The surface this binder covers is mostly helical. One stretch offers arginines and small alanines, another mixes glutamates with aromatic and aliphatic side chains, and a short piece of loop completes the site. It belongs to a DUF1840 domain-containing protein, and the binder is an antibody Fv with a heavy chain (HC) and a light chain (LC). All structures and binding outcomes here are computed, not measured.

Target: MAIITFKSPAAGDVIMFGKVARVLLEVIGKDPDDARGIVTVAQLPDAIAALRRAASEDKARAEAPPGDADEDDDAPRGMEGPVALWQRAAPLIELMQYALAEEQPVIWE

Starting design: VH: QVQLVQSGAEVKKPGASVKVSCKAFGYTFTDYWIHWVRQAPGQGLEWVGWINPNAGRTNYAQKFQGRVTMTRDTSISTAYMELSRLRSDDTAVYYCARAEIIKWALDIWGQGTMVTVSS VL: DIQMTQSPSSVSASVGDRVTIACRASESISDFLNWYQQRPGKAPQLLIYAADKLESGVPSRFSGSGSGTDFTLTINSLQPEDFATYYCQQGLGLQFTFGGGTKLEIK

Here is the predicted structure of the unmutated complex.
Amino acid sequence: MAIITFKSPAAGDVIMFGKVARVLLEVIGKDPDDARGIVTVAQLPDAIAALRRAASEDKARAEAPPGDADEDDDAPRGMEGPVALWQRAAPLIELMQYALAEEQPVIWE
Amino acid sequence: QVQLVQSGAEVKKPGASVKVSCKAFGYTFTDYWIHWVRQAPGQGLEWVGWINPNAGRTNYAQKFQGRVTMTRDTSISTAYMELSRLRSDDTAVYYCARAEIIKWALDIWGQGTMVTVSS
Amino acid sequence: DIQMTQSPSSVSASVGDRVTIACRASESISDFLNWYQQRPGKAPQLLIYAADKLESGVPSRFSGSGSGTDFTLTINSLQPEDFATYYCQQGLGLQFTFGGGTKLEIK
Repeated sequence: MAIITFKSPAAGDVIMFGKVARVLLEVIGKDPDDARGIVTVAQLPDAIAALRRAASEDKARAEAPPGDADEDDDAPRGMEGPVALWQRAAPLIELMQYALAEEQPVIWE
Repeated sequence: QVQLVQSGAEVKKPGASVKVSCKAFGYTFTDYWIHWVRQAPGQGLEWVGWINPNAGRTNYAQKFQGRVTMTRDTSISTAYMELSRLRSDDTAVYYCARAEIIKWALDIWGQGTMVTVSS
Repeated sequence: DIQMTQSPSSVSASVGDRVTIACRASESISDFLNWYQQRPGKAPQLLIYAADKLESGVPSRFSGSGSGTDFTLTINSLQPEDFATYYCQQGLGLQFTFGGGTKLEIK
């Protein structure tokens, strides 16, 4: 299972499994198949906004009452079992906020 | 119950400093960023800055840069704002309020602390 | 910095009226616009976040709309407790910025 690391001089690394990272990269408008890349300082405000929007939607879905569950035991749990996508997005948003505050980019590899 | 409780009113002379406290109850203090917002008598809301209690990192409005210091003590779930070199136009009610990193809205506010700066 | 312009600065209305308050950002803030209500002598309270999402416990007569630079708070069927000052606030930029406020007074 691949590991993707998000880095900035502004803060500590954010490490996650490649499947989760692909979803978040797609949310911020990057190619999820790029093994490495950059979110520039100019791109950070829009990236943070996109992550917040997607995370808010995911959190709302996770907290909604379960629908009719005739699909019972096969119903998927969030993105990765008990840890929802919005929980994985939070530390990345925090890293990007610090990067923006110090005018540093965020890279992944 | 979730609430933020601030220290009491302060009267200061020009040139002095004031330190306002903001104690959190009913939630995990380090999960929310603390913002400080002030309101001069009869005026609108003015953002002063934020602190992330988990890391202690801060960001201040340019107007207050060099005069404001925000700190916290996570062992007592308390945030602080200190404003130095006070002027009469610093007379205001100072609020603390919390924002969660994803929602990023001030969903709980303290009751406010009146700081009066007069000769 | 992102400037927030709020209009009108005050409005007089009667109970039961529909009131609309406008907020404009100096540059696009997507949907990262929050609305607050402040009753006299009280701390502000969150009404709307992310332009159109109603905070828990806020009556459904409040609604928000807009995206980009132009935003609106609407109060349908005004109630006596709605006479207050309303503030918009942008949350996209590195720092928060409030609008100048709109005072809603009873006619």

Numbering runs sequentially along each chain. Binder residues carry HC or LC, and residues without a chain label belong to the target.

At the start, HC W33, HC N52 and HC R57 gather around target Y98 and its neighbouring glutamates. HC I101 and HC I102 lie against a largely nonpolar patch, HC W104 and LC F32 rest on R52, and LC D31 pairs with R53. Each round is compared with the parent, the best design so far.

Round 1. What happens when HC I101W puts tryptophan in place of an isoleucine in CDR-H3?

Result: The variant is predicted to bind far worse. The isoleucine sits against A90 and I93 and makes a backbone hydrogen bond to R52. With tryptophan, the complex cannot be modelled reliably, so there are no new contacts to inspect. The likely difficulty is fitting a broad, rigid ring into space suited to an aliphatic side chain. The parent stays.

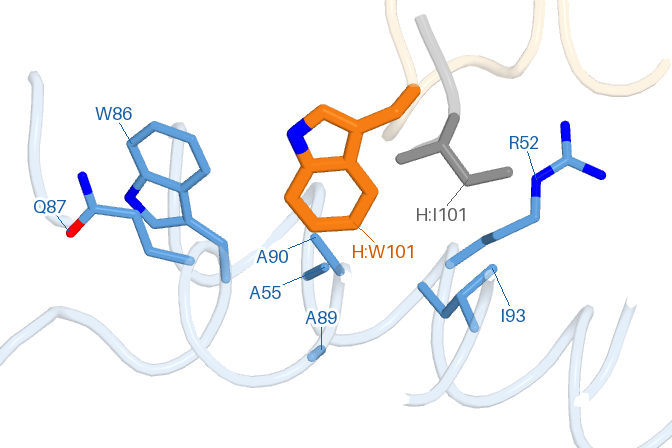
HC I101W, with the old side chain in gray, the new one in orange and target residues, including R52, W86, A90 and I93, in blue. In every panel, a dashed line is a polar contact in that particular model; the discussion ignores those that don't recur across predictions.

Round 2. How does the design respond to HC W33L, which trades tryptophan for leucine in CDR-H1?

Result: Predicted affinity is far lower, and tryptophan is retained. Its ring lies against E94 and Y98, whereas the leucine variant settles into no dependable binding arrangement. Leucine is also hydrophobic, which suggests that the size and flat shape of the ring matter here.

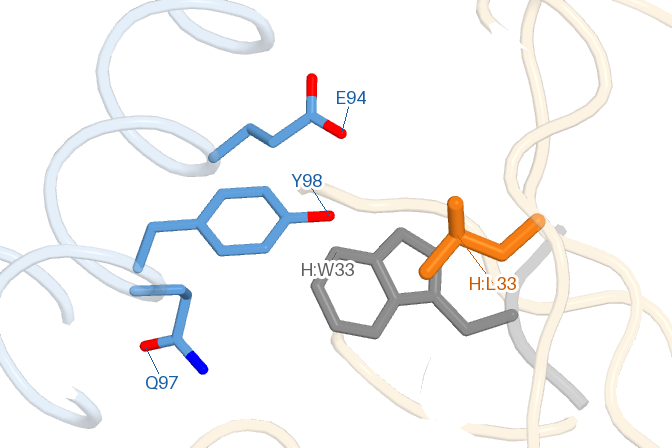
HC W33L beside target E94, Q97 and Y98.

Round 3. What does HC A55F, from alanine to phenylalanine in CDR-H2, do to binding?

Result: Predicted affinity is about the same. Alanine only grazes Y98, and phenylalanine finds no lasting partner. Other contacts shift in both directions: LC F32 reaches I48, for example, while LC S30 loses its hydrogen bond to R53. This position seems too peripheral to use the ring, and the parent is unchanged.

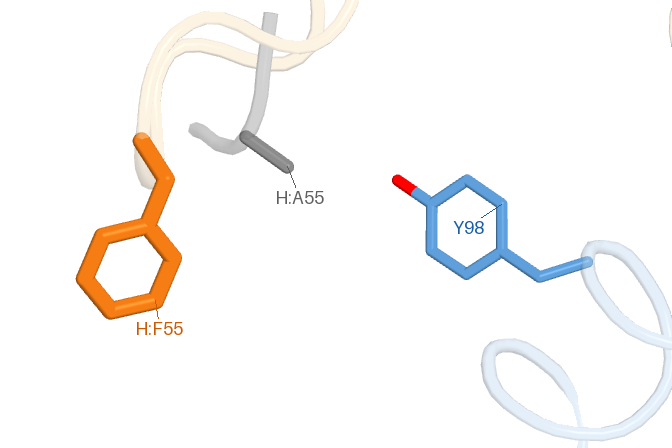
HC A55F shown with target Y98.

Round 4. Suppose HC W104Y exchanges one aromatic residue for another in CDR-H3. What would you expect?

Result: The variant is predicted to bind about as well as the parent, and it is not carried forward. Tryptophan leans on R52, while tyrosine leans on Q97. Some packing appears elsewhere, and the hydrogen bond from LC S30 to R53 disappears. Either ring can apparently find useful surface here.

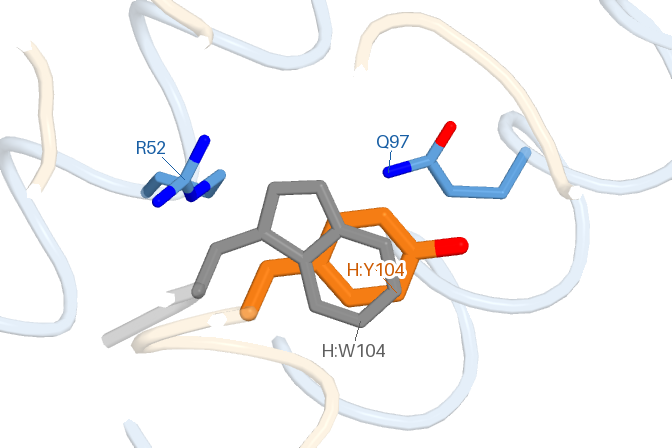
HC W104Y with target R52 and Q97.

Round 5. What follows when LC L92Y replaces leucine with tyrosine in CDR-L3?

Result: This design is predicted to bind better, and it becomes the parent. Leucine scarcely reaches A49. Tyrosine packs against both P45 and A49 and forms a hydrogen bond to D46. Its two features plausibly match this spot, with the ring covering small nonpolar residues and the hydroxyl offering a donor to the acid.

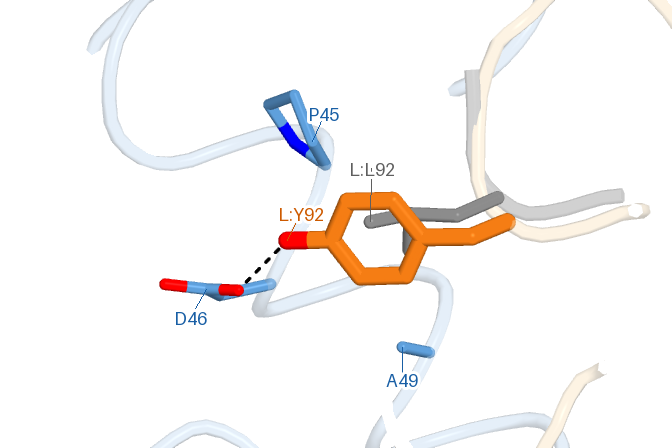
LC L92Y alongside target P45, D46 and A49.

Round 6. How does a positive charge fare at the same position, with LC Y92R?

Result: Predicted affinity is much lower. Arginine gives up the tyrosine's packing and its bond to D46, and merely brushes P45, R52 and Q97. LC S30 and LC L94 also lose contacts, although HC E100 gains a salt bridge to K59. No such bridge forms with D46, a reminder that nearby opposite charges need not pair. Tyrosine stays.

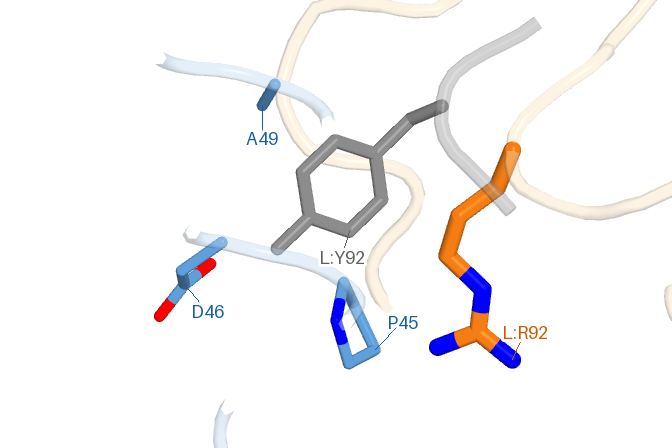
LC Y92R with target P45, D46 and A49.

Round 7. And what of LC Y92A, which puts a methyl side chain there?

Result: The alanine variant is predicted to bind far worse and is set aside. It holds no consistent contact with the target, leaving nothing in place of the tyrosine's interactions with P45, D46 and A49. Since alanine adds neither charge nor bulk, the simplest reading is that those interactions are valuable in themselves.

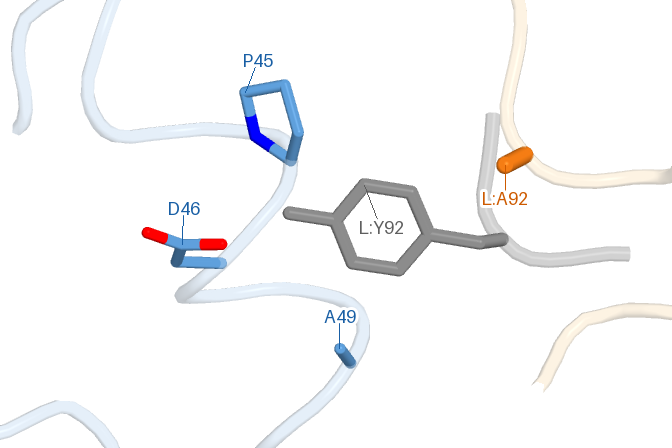
LC Y92A near target P45, D46 and A49.

Round 8. Back in CDR-H3, what is the effect of HC W104N, from tryptophan to a small amide?

Result: Predicted affinity is lower, so tryptophan remains. In this parent it touches both R52 and Q97, while asparagine keeps only R52. A new salt bridge between HC E100 and K59 does not make up the difference. Taken with the neutral tyrosine result, this suggests that the position benefits from the breadth of an aromatic ring.

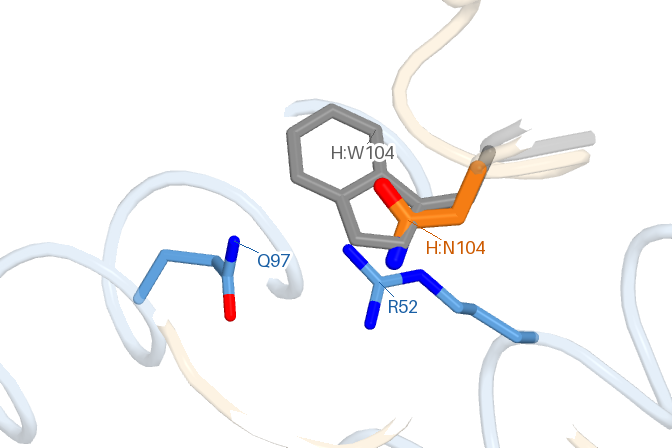
HC W104N beside target R52 and Q97.

Round 9. What happens if LC L94P introduces proline into CDR-L3?

Result: The design is predicted to bind far better and is the new parent. Leucine contacts L100 and A101, and proline keeps only L100. Elsewhere, however, HC W50 now packs against A101, HC I101 against Q97 and LC Y92 against D46. Proline may steady the loop, or its smaller size may let the neighbours settle closer. The contacts cannot separate these explanations.

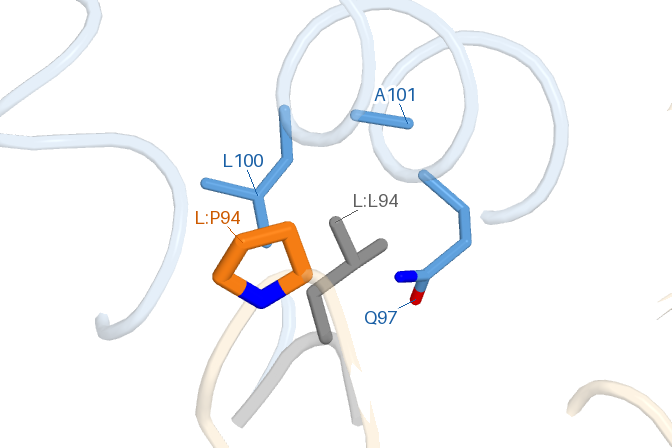
LC L94P with target Q97, L100 and A101.

Round 10. How does threonine, small and polar, do in CDR-H1 as HC W33T?

Result: Predicted affinity is far lower, and the mutation is dropped. The parent's tryptophan spans E94, Q97 and Y98, but no trustworthy placement on the target emerges for the variant. As with leucine, a smaller side chain without a ring probably cannot cover this stretch of helix.

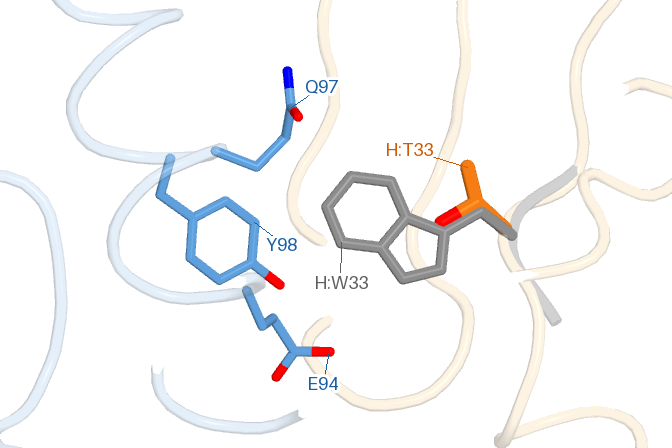
HC W33T, laid onto the parent's pose, with target E94, Q97 and Y98.

Round 11. What would you predict for HC R57H, from arginine to histidine in CDR-H2?

Result: Predicted affinity is essentially unchanged, and the parent keeps arginine. That side chain forms a salt bridge with E102, donates a hydrogen bond to the backbone of A10 and rests on Y98. Histidine preserves only the Y98 contact, while HC W33 takes over from HC N52 in hydrogen bonding to E94. The arginine's polar links may be worth little overall, perhaps because water competes for them.

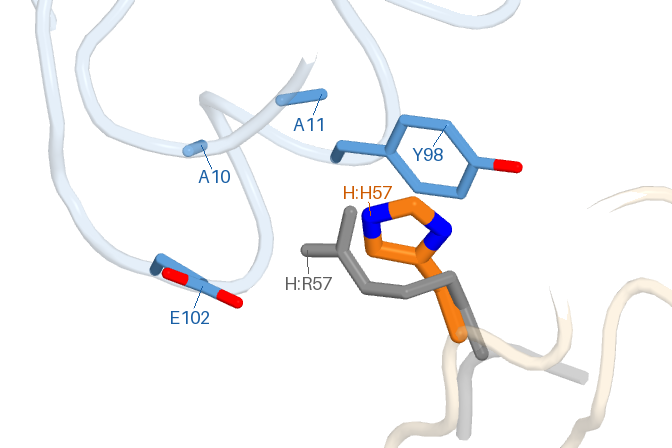
HC R57H among target A10, A11, Y98 and E102.

Round 12. What comes of LC G91D, which replaces a CDR-L3 glycine with aspartate?

Result: The variant is predicted to bind far worse, so glycine stays. Glycine hardly meets R52, whereas aspartate makes a salt bridge and a backbone hydrogen bond with it. Backbone bonding to R52 also moves from HC I101 to HC I102 and HC K103, while HC W50 leaves A101 and HC N52 releases E94. The contacts alone do not explain so large a loss. Burying a charge or straining the loop may cost more than the new bonds return.

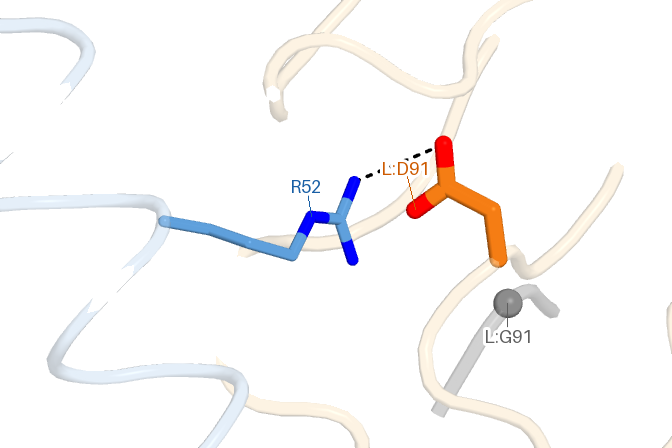
LC G91D next to target R52.

Round 13. How does HC W33Y, with tyrosine in CDR-H1, compare with the parent?

Result: It is predicted to bind worse and is not kept. Tyrosine forms a hydrogen bond to E94 but lacks the tryptophan's packing across E94, Q97 and Y98. A polar bond seems a poor exchange for the broad surface of the larger ring.

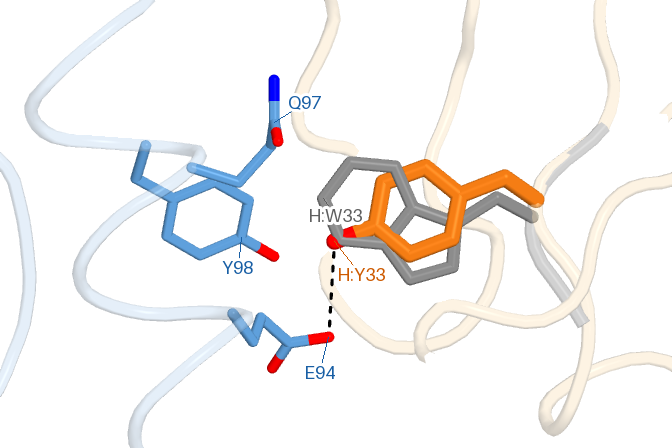
HC W33Y with target E94, Q97 and Y98.

Round 14. What happens when HC I101L in CDR-H3, LC F32Q in CDR-L1 and LC P94A in CDR-L3 arrive together?

Result: Predicted affinity is higher, and all three mutations pass into the new parent. HC L101 keeps the backbone hydrogen bond to R52 and the contacts with I93 and E94, while exchanging Q97 for A90. LC Q32 stays against A49 without the phenylalanine's contact with R52. LC A94 touches L100 as proline does, and HC W33 slips off E94. These shifts offer no clear reason for the gain, and no single mutation can take the credit.

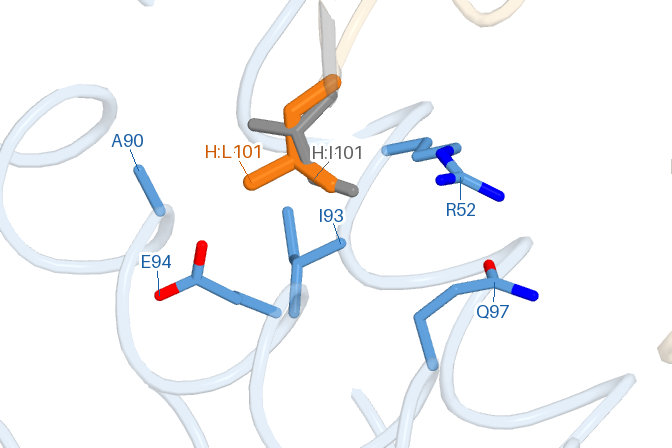
HC I101L among target R52, A90, I93, E94 and Q97.

Round 15. With this parent as the background, what does HC W33T do?

Result: The variant is predicted to bind worse, and tryptophan stays. Its packing against Q97 and Y98 gives way to a threonine with no persistent target contact. HC W50 and HC N59 also lose touch with A101, which suggests that the ring helps seat CDR-H2 besides making contacts of its own.

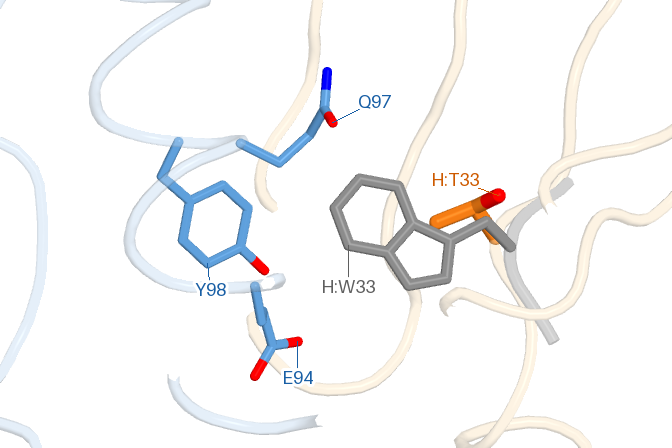
HC W33T beside target E94, Q97 and Y98.

Round 16. What is the outcome of HC L101R, from leucine to arginine in CDR-H3?

Result: Predicted affinity is lower, and leucine is retained. The backbone hydrogen bond to R52 survives, but packing against A90, I93 and E94 is lost, and no salt bridge to E94 replaces it. Together with the tryptophan result, this points to a patch suited to a nonpolar side chain of moderate size.

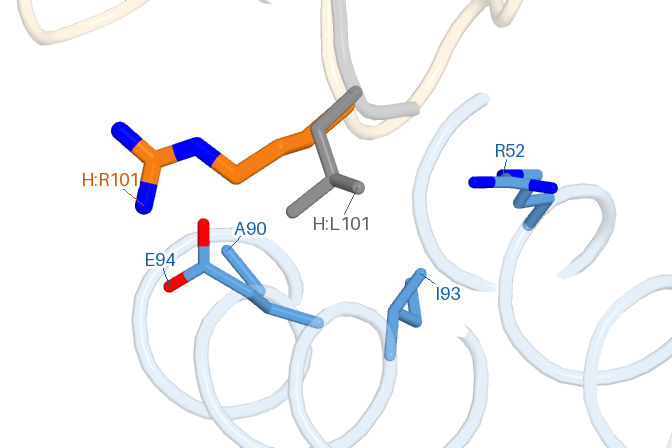
HC L101R with target R52, A90, I93 and E94.

The best design overall comes from round 14. It differs from the start by HC I101L, LC F32Q, LC L92Y and LC L94A. It is predicted to bind far better than the starting design, and its interface is modelled with confidence.

Final design: VH: QVQLVQSGAEVKKPGASVKVSCKAFGYTFTDYWIHWVRQAPGQGLEWVGWINPNAGRTNYAQKFQGRVTMTRDTSISTAYMELSRLRSDDTAVYYCARAELIKWALDIWGQGTMVTVSS VL: DIQMTQSPSSVSASVGDRVTIACRASESISDQLNWYQQRPGKAPQLLIYAADKLESGVPSRFSGSGSGTDFTLTINSLQPEDFATYYCQQGYGAQFTFGGGTKLEIK

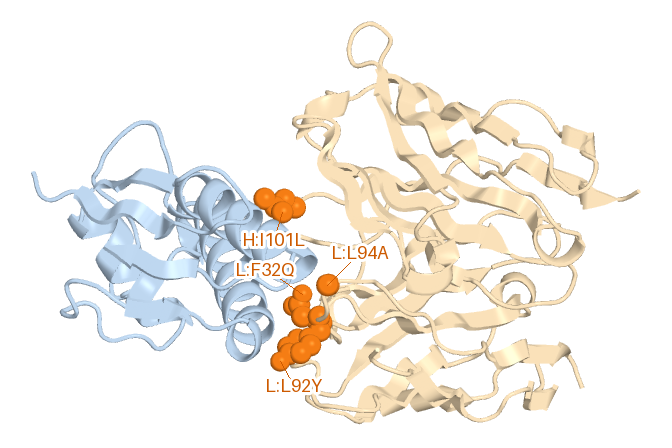
The whole final complex, with the target in pale blue, the binder in pale orange and the side chains that differ from the start as orange spheres.

So what does this target want from a binder? The predictions favor tryptophan at HC 33 against Q97 and Y98, tyrosine at LC 92 against P45 and D46, and an aromatic ring at HC 104 near R52 and Q97. At HC 101 they favor leucine or isoleucine over the patch around I93. At LC 94, beside L100, they favor a compact residue: proline has direct support, while alanine, like glutamine at LC 32, is supported only in combination. HC I102 on W86, HC N52 on E94 and Y98, and LC D31 on R53 add to the modelled interface, though no mutation tests them. HC 55 tolerates phenylalanine, and HC 57 tolerates histidine.

The predictions disfavor shrinking HC 33, removing the ring at LC 92 or HC 104, placing tryptophan or arginine at HC 101, and replacing the glycine at LC 91 with aspartate. Although this surface carries many charges, they favor well-fitted packing over adding an opposite charge nearby.